# Nanobody replacements against a DUF7793 domain-containing protein

The target was a DUF7793 domain-containing protein from an unclassified Aequorivita.

Target sequence: MERVLETEFCKFWTDGDILYIIYKPIEYLDIDIAKNIVSSRLRFQQGRKQVIFCDTRGIMDSSKIARDYLALEGSILTQKIAIFDDRKFATVMLKYYLFRNVPIVPTAIFTNRDDAITFLRIN

Starting nanobody, numbered sequentially along the chain: QVQLQESGGGLVQAGGSLTLSCAVSGLTFSNYAMGWFRQAPGKEREFVAAIASNGSFTYYTDSVKGRFTISRDNAKNTVFLQMNSLKPEDTAVYYCAADRGPPLVITVSEDAFDYWGQGTQVTVSS

Predicted starting complex, target first:
Amino acid sequence: MERVLETEFCKFWTDGDILYIIYKPIEYLDIDIAKNIVSSRLRFQQGRKQVIFCDTRGIMDSSKIARDYLALEGSILTQKIAIFDDRKFATVMLKYYLFRNVPIVPTAIFTNRDDAITFLRIN
Amino acid sequence: QVQLQESGGGLVQAGGSLTLSCAVSGLTFSNYAMGWFRQAPGKEREFVAAIASNGSFTYYTDSVKGRFTISRDNAKNTVFLQMNSLKPEDTAVYYCAADRGPPLVITVSEDAFDYWGQGTQVTVSS
């Protein structure tokens, strides 16, 4: 059976070395949701560092405390992050988030899903 | 007045090498990720390479990986593209572009880049 975890807020699976994280529709991402997402990811990873594909299109809004939590605790066990979001102005909002929460691993923002996957497969 | 000026383009035989330079003025260069894009006649402009503002993280499109090297000199406000083992399909106008971003972050979408040079022609003959 392929390893897949689906929660109320996210779907997770692995394909090769890539961990895929797809945010489900979330009108407002609060601290409780952020803790749930990070907890689920860490359990799914079982202590392994992975490269991350993150589809953020499901997130409509979030609190500052939730964003700060995702930045700090959400970077645990990551090697490289590709963020895919093709919505208007998503790049600007994602850059603002990353200015406030400077990544500790290589991070790239894409508006094309295949480009994001290619980024993660190249060392 | 932000200005990006590419140089180093020209005509070269297949298998040859060129170094492109892009001199940047009118901004705090160390706050900007830099990218190279190219556009062949009749084609859309495509991403070639990017380097994060602190120089520590680079990314290349598949077709140039292993042949091209992006680098930057923050003291001279200059970004470079070393192009080796050139092929006829590398023929294009090459543009440098600047994207304000934190360390270790790049964006490969051309829509994210704030400032663009006017381009320099690279022609690779058979």
């Amino acid at each position: 059976m392929e390893r897949v975890l689906e929660t109320e807020f996210c779907k997770f699976w692995t394909d090769g070395d890539i961990l895929y994280i797809i945010y489900k529709p979330i009108e407002y991402l609060d601290i409780d949701i952020a803790k749930n997402i990070v907890s689920s990811r860490l359990r799914f990873q079982q202590g392994r560092k992975q490269v991350i594909f993150c589809d953020t299109r499901g997130i409509m809004d979030s609190s500052k405390i939730a964003r700060d939590y995702l930045a700090l605790e959400g970077s645990i066990l990551t090697q490289k992050i590709a963020i895919f979001d093709d919505r208007k102005f998503a790049t600007v909002m994602l850059k603002y988030y990353l200015f406030r929460n400077v990544p500790i691993v290589p991070t790239a923002i894409f508006t094309n899903r295949d480009d994001a996957i290619t980024f993660l497969r190249i060392n | 007045q932000v200005q990006l000026q590419e140089s180093g383009g020209g005509l070269v035989q297949a298998g040859g090498s060129l170094t492109l330079s892009c001199a940047v003025s009118g901004l705090t260069f160390s706050n900007y990720a830099m990218g190279w894009f190219r556009q062949a006649p009749g084609k859309e402009r495509e991403f070639v390479a990017a380097i994060a503002s602190n120089g520590s993280f680079t990314y290349y499109t598949d077709s140039v990986k292993g042949r091209f090297t992006i680098s930057r000199d923050n003291a001279k406000n200059t970004v470079f593209l070393q192009m080796n083992s050139l092929k006829p399909e590398d023929t294009a106008v090459y543009y440098c572009a600047a994207d304000r971003g934190p360390p270790l972050v790049i964006t490969v979408s051309e829509d994210a880049f704030d400032y663009w040079g006017q381009g320099t022609q690279v022609t690779v003959s058979s």

All structures were computed, and every effect on binding was judged from how a prediction rated the interface, not from measurement.

Trial 1. Changing Leu104 to Gln in the binder's CDR3 left the design roughly level with the reference, meaning the best design so far, here the starting nanobody. Leucine had rested against Ile104 and Val105 in a target loop. Glutamine lost those contacts but kept the main-chain hydrogen bond to target Thr107, while binder Pro103 settled against target Val102. Loss and gain may have cancelled, and the replacement was not kept.

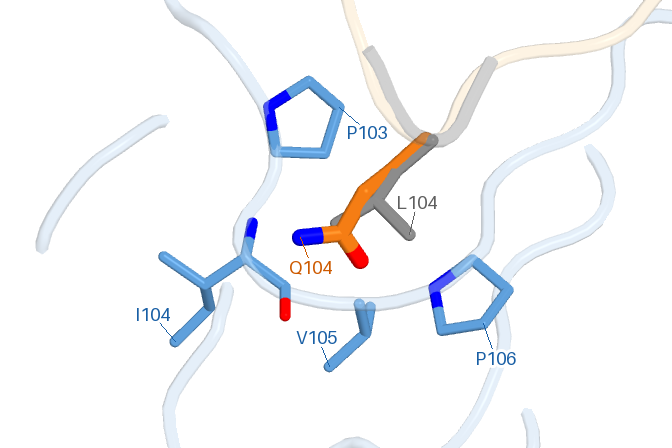
Binder Leu104 to Gln, with the old side chain gray, the new one orange, and target Pro103, Ile104, Val105 and Pro106 blue. Here and below, any dashes link polar atoms that lie close in one sampled model; some don't hold up in repeat predictions, and the text doesn't count them.

Trial 2. The binder's CDR3 replacement Asp99 to Gly was predicted to diminish binding. Aspartate had formed a salt bridge with Lys95 on a target helix. Glycine offers no charge to pair with lysine and also loosens the backbone, either of which could explain why the nanobody could no longer be placed reliably.

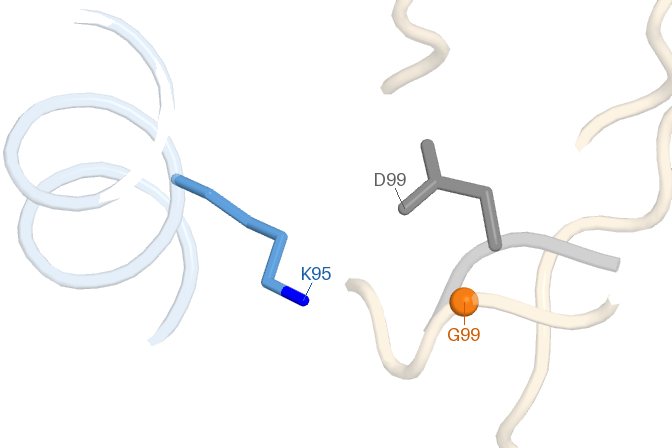
Binder Asp99 to Gly, shown with target Lys95.

Trial 3. With Leu104 to Glu in CDR3, the binder ranked lower than the reference. Its position on the target became uncertain, leaving no new contacts to read. Since the similarly sized glutamine had been tolerated, the likely problem was a negative charge beside the target's nonpolar Ile104 and Val105.

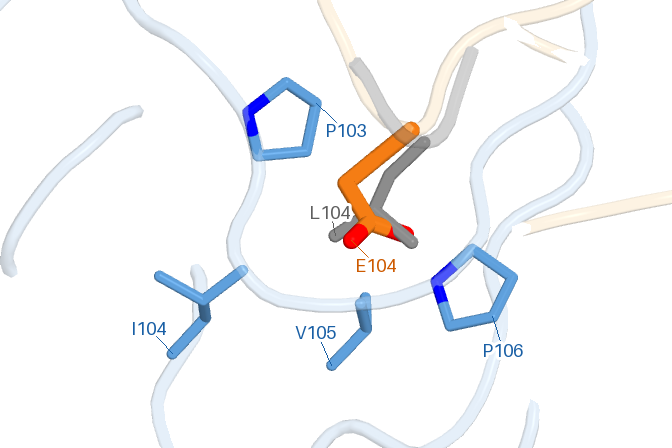
Binder Leu104 to Glu beside target Pro103, Ile104, Val105 and Pro106.

Trial 4. In the binder's CDR2, Phe57 to Trp ranked lower. The phenyl ring had lain against target Pro106 and Phe119, whereas tryptophan gave no well-defined complex. Both side chains are aromatic, so the larger indole may simply have been too bulky for the space.

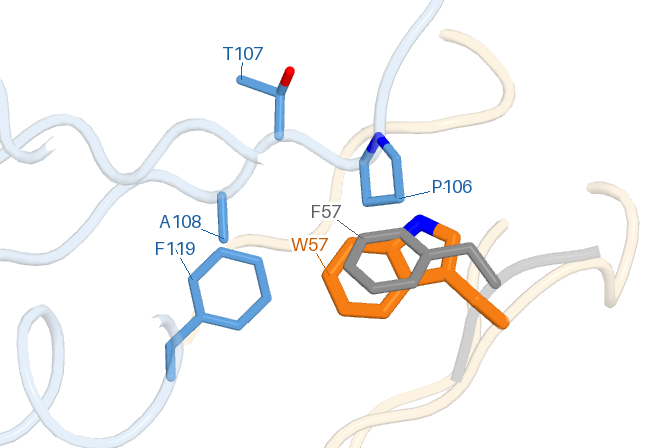
Binder Phe57 to Trp with target Pro106, Thr107, Ala108 and Phe119.

Trial 5. Ser109 to His, in the binder's CDR3, made no appreciable difference to predicted binding. Serine had only grazed target Thr111. Histidine reached target Phe110 and Thr111 and hydrogen-bonded to the latter's backbone and side chain. The contacts did not explain why these additions brought no benefit, and serine stayed.

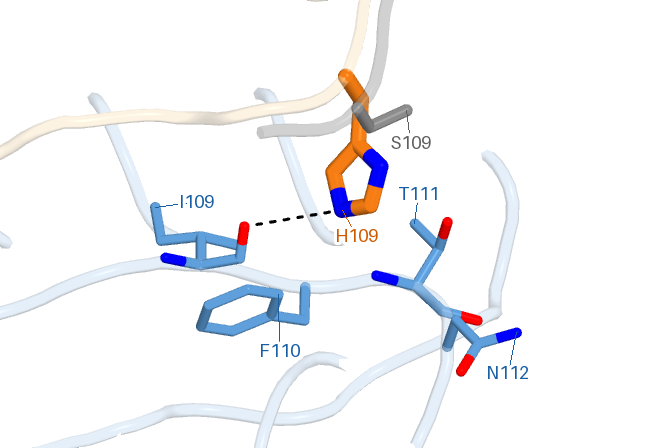
Binder Ser109 to His alongside target Ile109, Phe110, Thr111 and Asn112.

Trial 6. Converting the binder's Asp99 to Asn in CDR3 was predicted to diminish binding. Asparagine has nearly the shape of aspartate but cannot form its salt bridge with target Lys95, and no dependable arrangement of the two proteins emerged. Together with the glycine result, this suggested that the charge itself mattered.

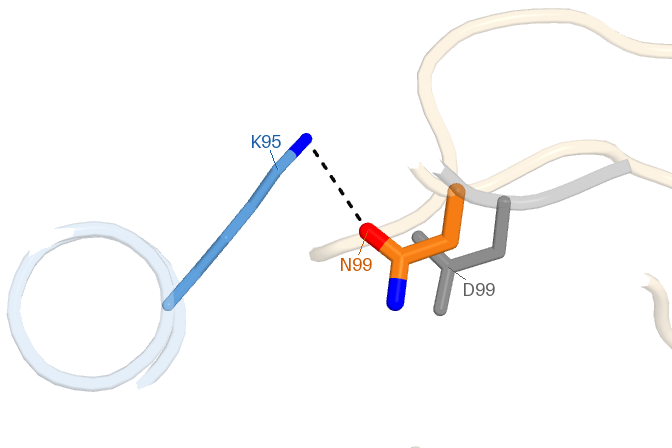
Binder Asp99 to Asn, drawn with target Lys95.

Trial 7. The binder carrying Phe57 to Ser in CDR2 ranked about level with the reference and was not carried forward. Serine only brushed target Pro106 and Phe119, where the ring had sat snugly, but binder Tyr59 gained a contact with target Thr118. Either that compensated, or the ring had contributed less than its contacts implied.

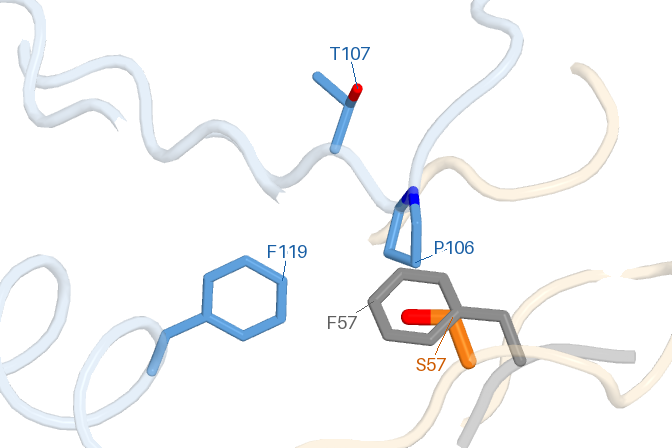
Binder Phe57 to Ser near target Pro106, Thr107 and Phe119.

Trial 8. Pro103 to Asp in the binder's CDR3 ranked lower. Proline had made only glancing contact with target Val102 and Pro103, yet with aspartate the docking became unreliable. The proline ring may have helped shape the loop, or a carboxylate may have been unwelcome beside those nonpolar residues.

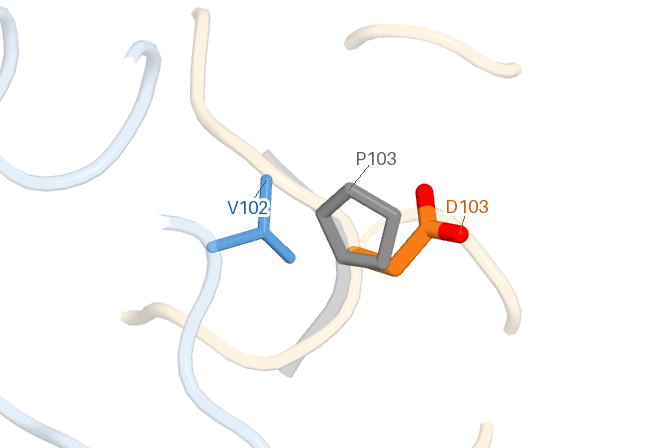
Binder Pro103 to Asp next to target Val102.

Trial 9. Taking the binder's Phe57 to Tyr in CDR2 was predicted to diminish binding. This added only a hydroxyl to the ring that had met target Pro106 and Phe119, but the complex was no longer modelled with confidence. With serine tolerated and tryptophan disfavored, the site seemed to accept a smaller side chain more readily than a larger one.

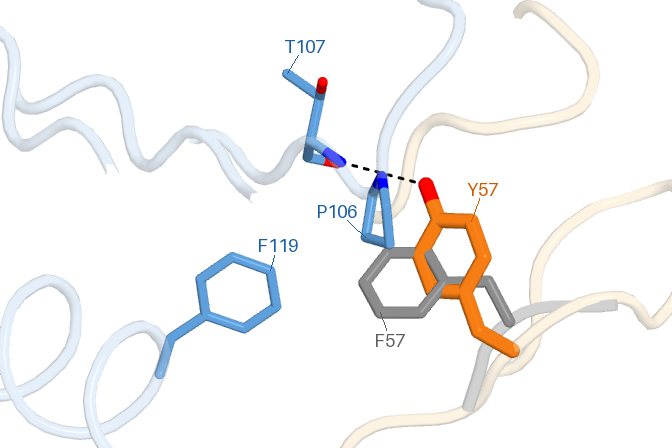
Binder Phe57 to Tyr with target Pro106, Thr107 and Phe119.

Trial 10. Three binder replacements, Phe57 to Arg in CDR2 with Arg100 to Leu and Pro102 to Ile in CDR3, together ranked lower. In the reference, Phe57 had contacted target Pro106 and Phe119, Arg100 had leaned on target Phe99, and Pro102 had nestled among target Leu98, Phe99 and Val102. The variant found no convincing placement. A long, charged residue at 57 or the loss of proline's rigidity could have been responsible, but neither was isolated.

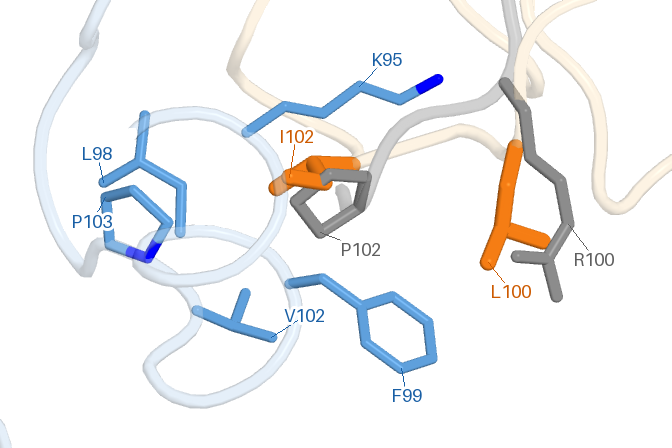
Binder Pro102 to Ile and Arg100 to Leu, with target Lys95, Leu98, Phe99, Val102 and Pro103.

Trial 11. Combining Pro102 to Ser, Leu104 to Asn and Val105 to Phe in the binder's CDR3 was predicted to diminish binding. The original residues had covered a nonpolar stretch of target helix and loop, with the valine against target Leu98 and Pro103. The new geometry was too uncertain to interpret. Making two positions polar while enlarging the third plausibly spoiled the fit, though no single replacement could be blamed.

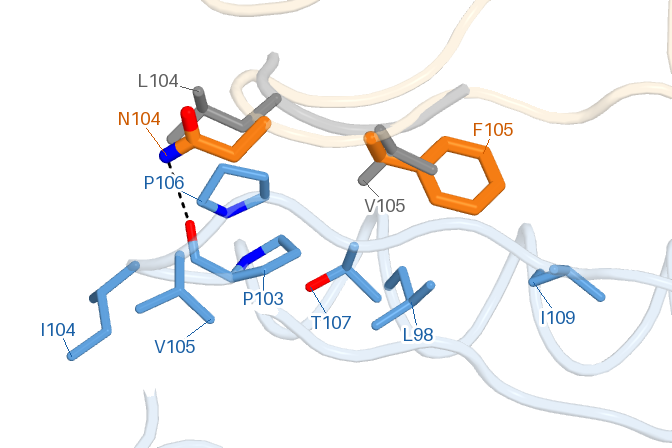
Binder Leu104 to Asn and Val105 to Phe, with target Leu98, Pro103 through Thr107, and Ile109.

Trial 12. Asp111 to Ser in the binder's CDR3 ranked higher, and this design became the reference. Neither residue made a persistent contact with the target, so the contacts did not account for the gain. An indirect effect of removing the charge, perhaps on the loop's conformation, was one possibility.

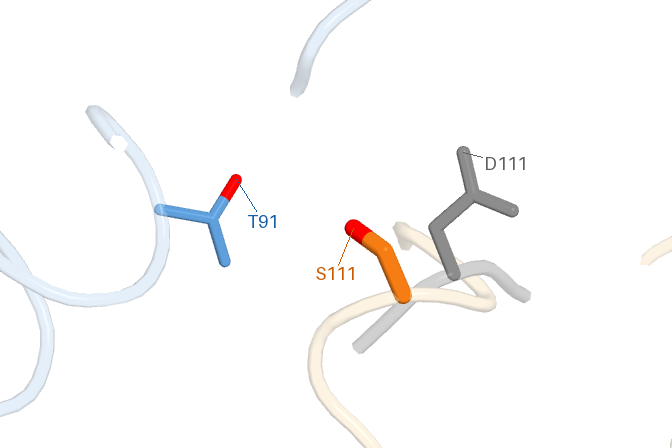
Binder Asp111 to Ser, shown with target Thr91.

Trial 13. Shortening the binder's Ile106 to Val in CDR3 was predicted to diminish binding sharply. Isoleucine had paired its backbone with Thr107 and Ile109 of a target strand, and with valine the nanobody had no clear docking position. Valine can make the same main-chain hydrogen bonds, so those contacts did not explain such a large penalty for one methylene group. The longer side chain may have helped seat this segment.

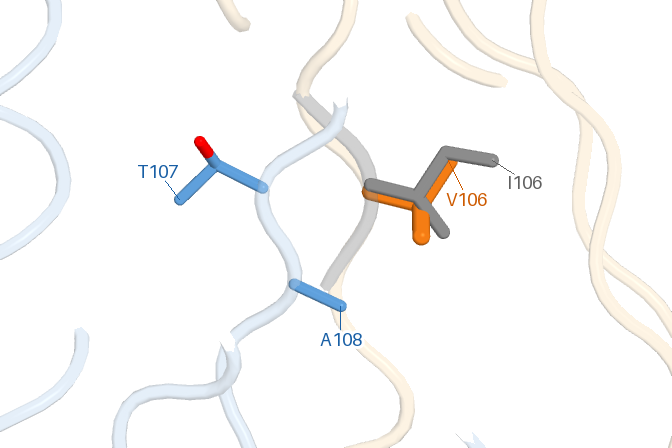
Binder Ile106 to Val beside target Thr107 and Ala108.

Trial 14. The binder with Leu104 to Tyr in CDR3 ranked lower than the reference. Leucine had fitted against target Ile104 and Val105 while its backbone bonded to target Thr107, but tyrosine yielded no trustworthy model of the interface. A large, rigid ring may have been hard to accommodate so close to the paired backbones.

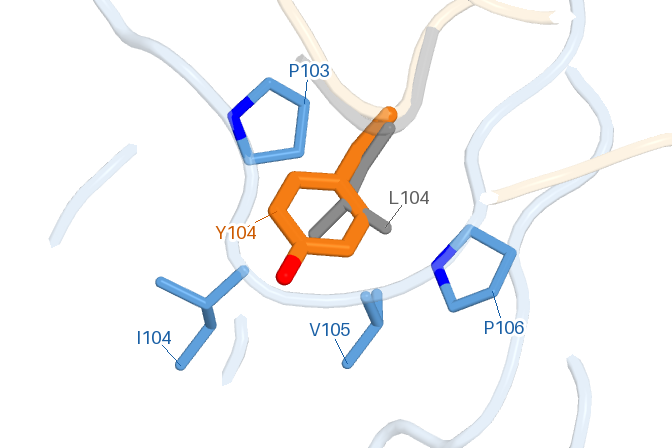
Binder Leu104 to Tyr with target Pro103, Ile104, Val105 and Pro106.

Trial 15. Made together in the binder's CDR3, Arg100 to Tyr, Leu104 to Asn and Thr107 to Ile were predicted to boost binding greatly, and all three joined Ser111 in the reference. Tyr100 kept arginine's contact with target Phe99, now between two aromatic residues, and its backbone gained a hydrogen bond to target Lys95. Asn104 gave up leucine's contacts with target Ile104 and Val105, instead touching target Pro103 and hydrogen-bonding to its backbone, while the main-chain bond to target Thr107 persisted. Ile107 retained threonine's contact with target Ile109 and also reached Thr91 and Lys95 on the target helix, plausibly burying more nonpolar surface. Contact with target Val102 passed from binder Pro102 to binder Pro103. The credit belonged to the set, since none was tried alone and Asn104 had also appeared in a lower-ranking combination.

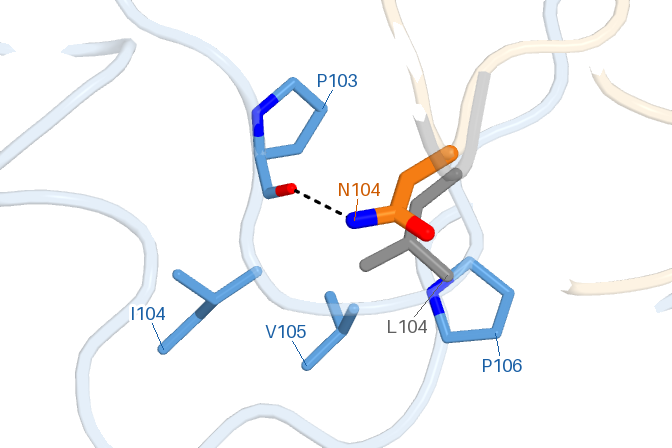
Binder Leu104 to Asn alongside target Pro103, Ile104, Val105 and Pro106.

Trial 16. Gly101 to Ser in the binder's CDR3 ranked higher and was carried into the reference. Glycine had lightly touched target Phe99, and serine skimmed both that residue and target Lys95. Such faint contacts explained little, although serine's more restricted backbone might have steadied the loop.

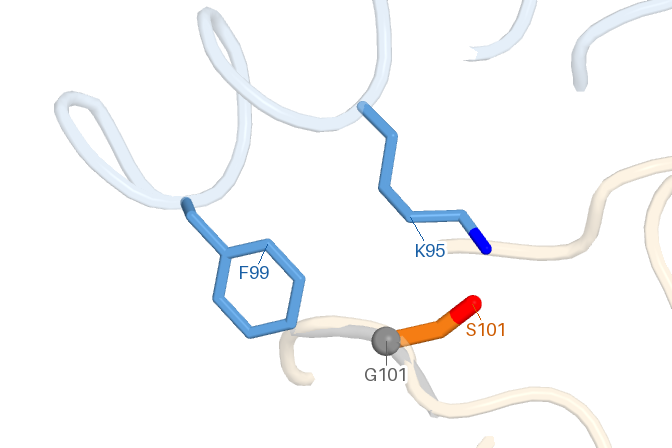
Binder Gly101 to Ser near target Lys95 and Phe99.

Trial 17. In CDR2, changing the binder's Tyr59 to Arg made the design rank far lower. Tyrosine had sat against target Phe110 and Phe119, and with arginine the binding mode was unresolved. That aromatic patch probably suited a ring much better than a flexible, positively charged side chain.

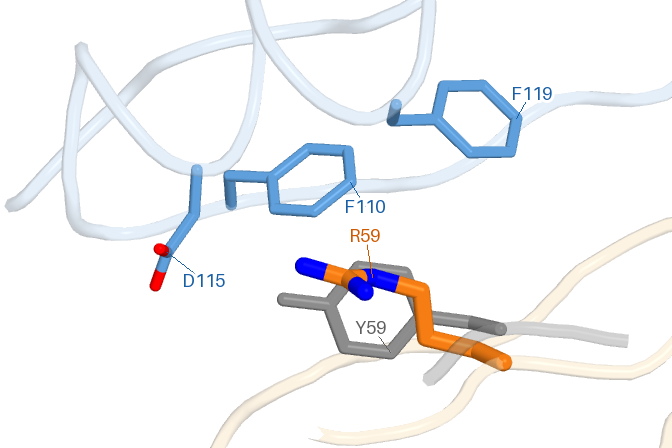
Binder Tyr59 to Arg with target Phe110, Asp115 and Phe119.

Trial 18. The binder's CDR3 replacements Tyr100 to Ile, Pro102 to Thr and Ile106 to Val were jointly predicted to diminish binding greatly. Ile100 lost the contact with target Phe99 and the hydrogen bond to target Lys95, which it now only grazed. Thr102 stayed against target Phe99 but exchanged target Leu98 for Val102, and Val106 preserved the strand pairing. New interactions, binder Asn104 against target Val105 and a hydrogen bond from binder Ala112's backbone to target Lys95, did not compensate. Valine at 106 had been very costly alone and might have sufficed here, though the losses along the helix could also have contributed.

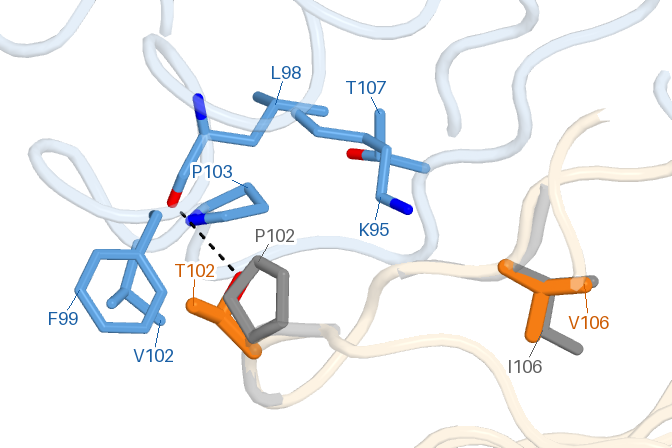
Binder Pro102 to Thr and Ile106 to Val, with target Lys95, Leu98, Phe99, Val102, Pro103 and Thr107.

The best design overall came from trial 16 and carried Arg100 to Tyr, Gly101 to Ser, Leu104 to Asn, Thr107 to Ile and Asp111 to Ser. It ranked far higher than the starting nanobody, and its interface was predicted with confidence.

Final sequence: QVQLQESGGGLVQAGGSLTLSCAVSGLTFSNYAMGWFRQAPGKEREFVAAIASNGSFTYYTDSVKGRFTISRDNAKNTVFLQMNSLKPEDTAVYYCAADYSPPNVIIVSESAFDYWGQGTQVTVSS

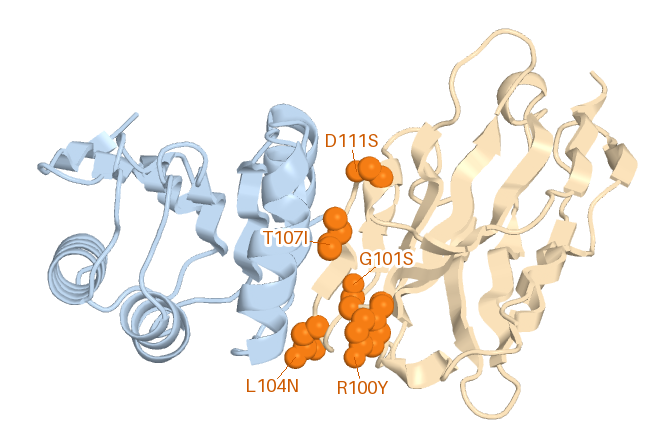
The whole final complex, with the target pale blue, the binder pale orange and the side chains that differ from the start as orange spheres.

The predictions favored a binder whose CDR3 ran along the target's strand, with the backbones of binder Asn104, Ile106 and Val108 bonded to target Thr107 and Ile109. Around that pairing they favored a negative charge at binder position 99 for target Lys95, and largely nonpolar side chains over the neighboring helix and loop: binder Tyr100, Pro102, Pro103, Val105 and Ile107. Tyr100, Asn104 and Ile107 were supported only as a group, whereas serines at binder positions 101 and 111 each helped with little or no direct contact. In CDR2, the aromatic Tyr59 suited target Phe110 and Phe119, and position 57 accepted phenylalanine or the small serine.

The binder changes that the predictions disfavored were neutralizing Asp99, shortening Ile106, placing an acid at 103 or 104, using tyrosine at 104, enlarging the ring at 57 and putting arginine at 59. Extra contacts alone, as with histidine at 109, did not ensure better predicted binding.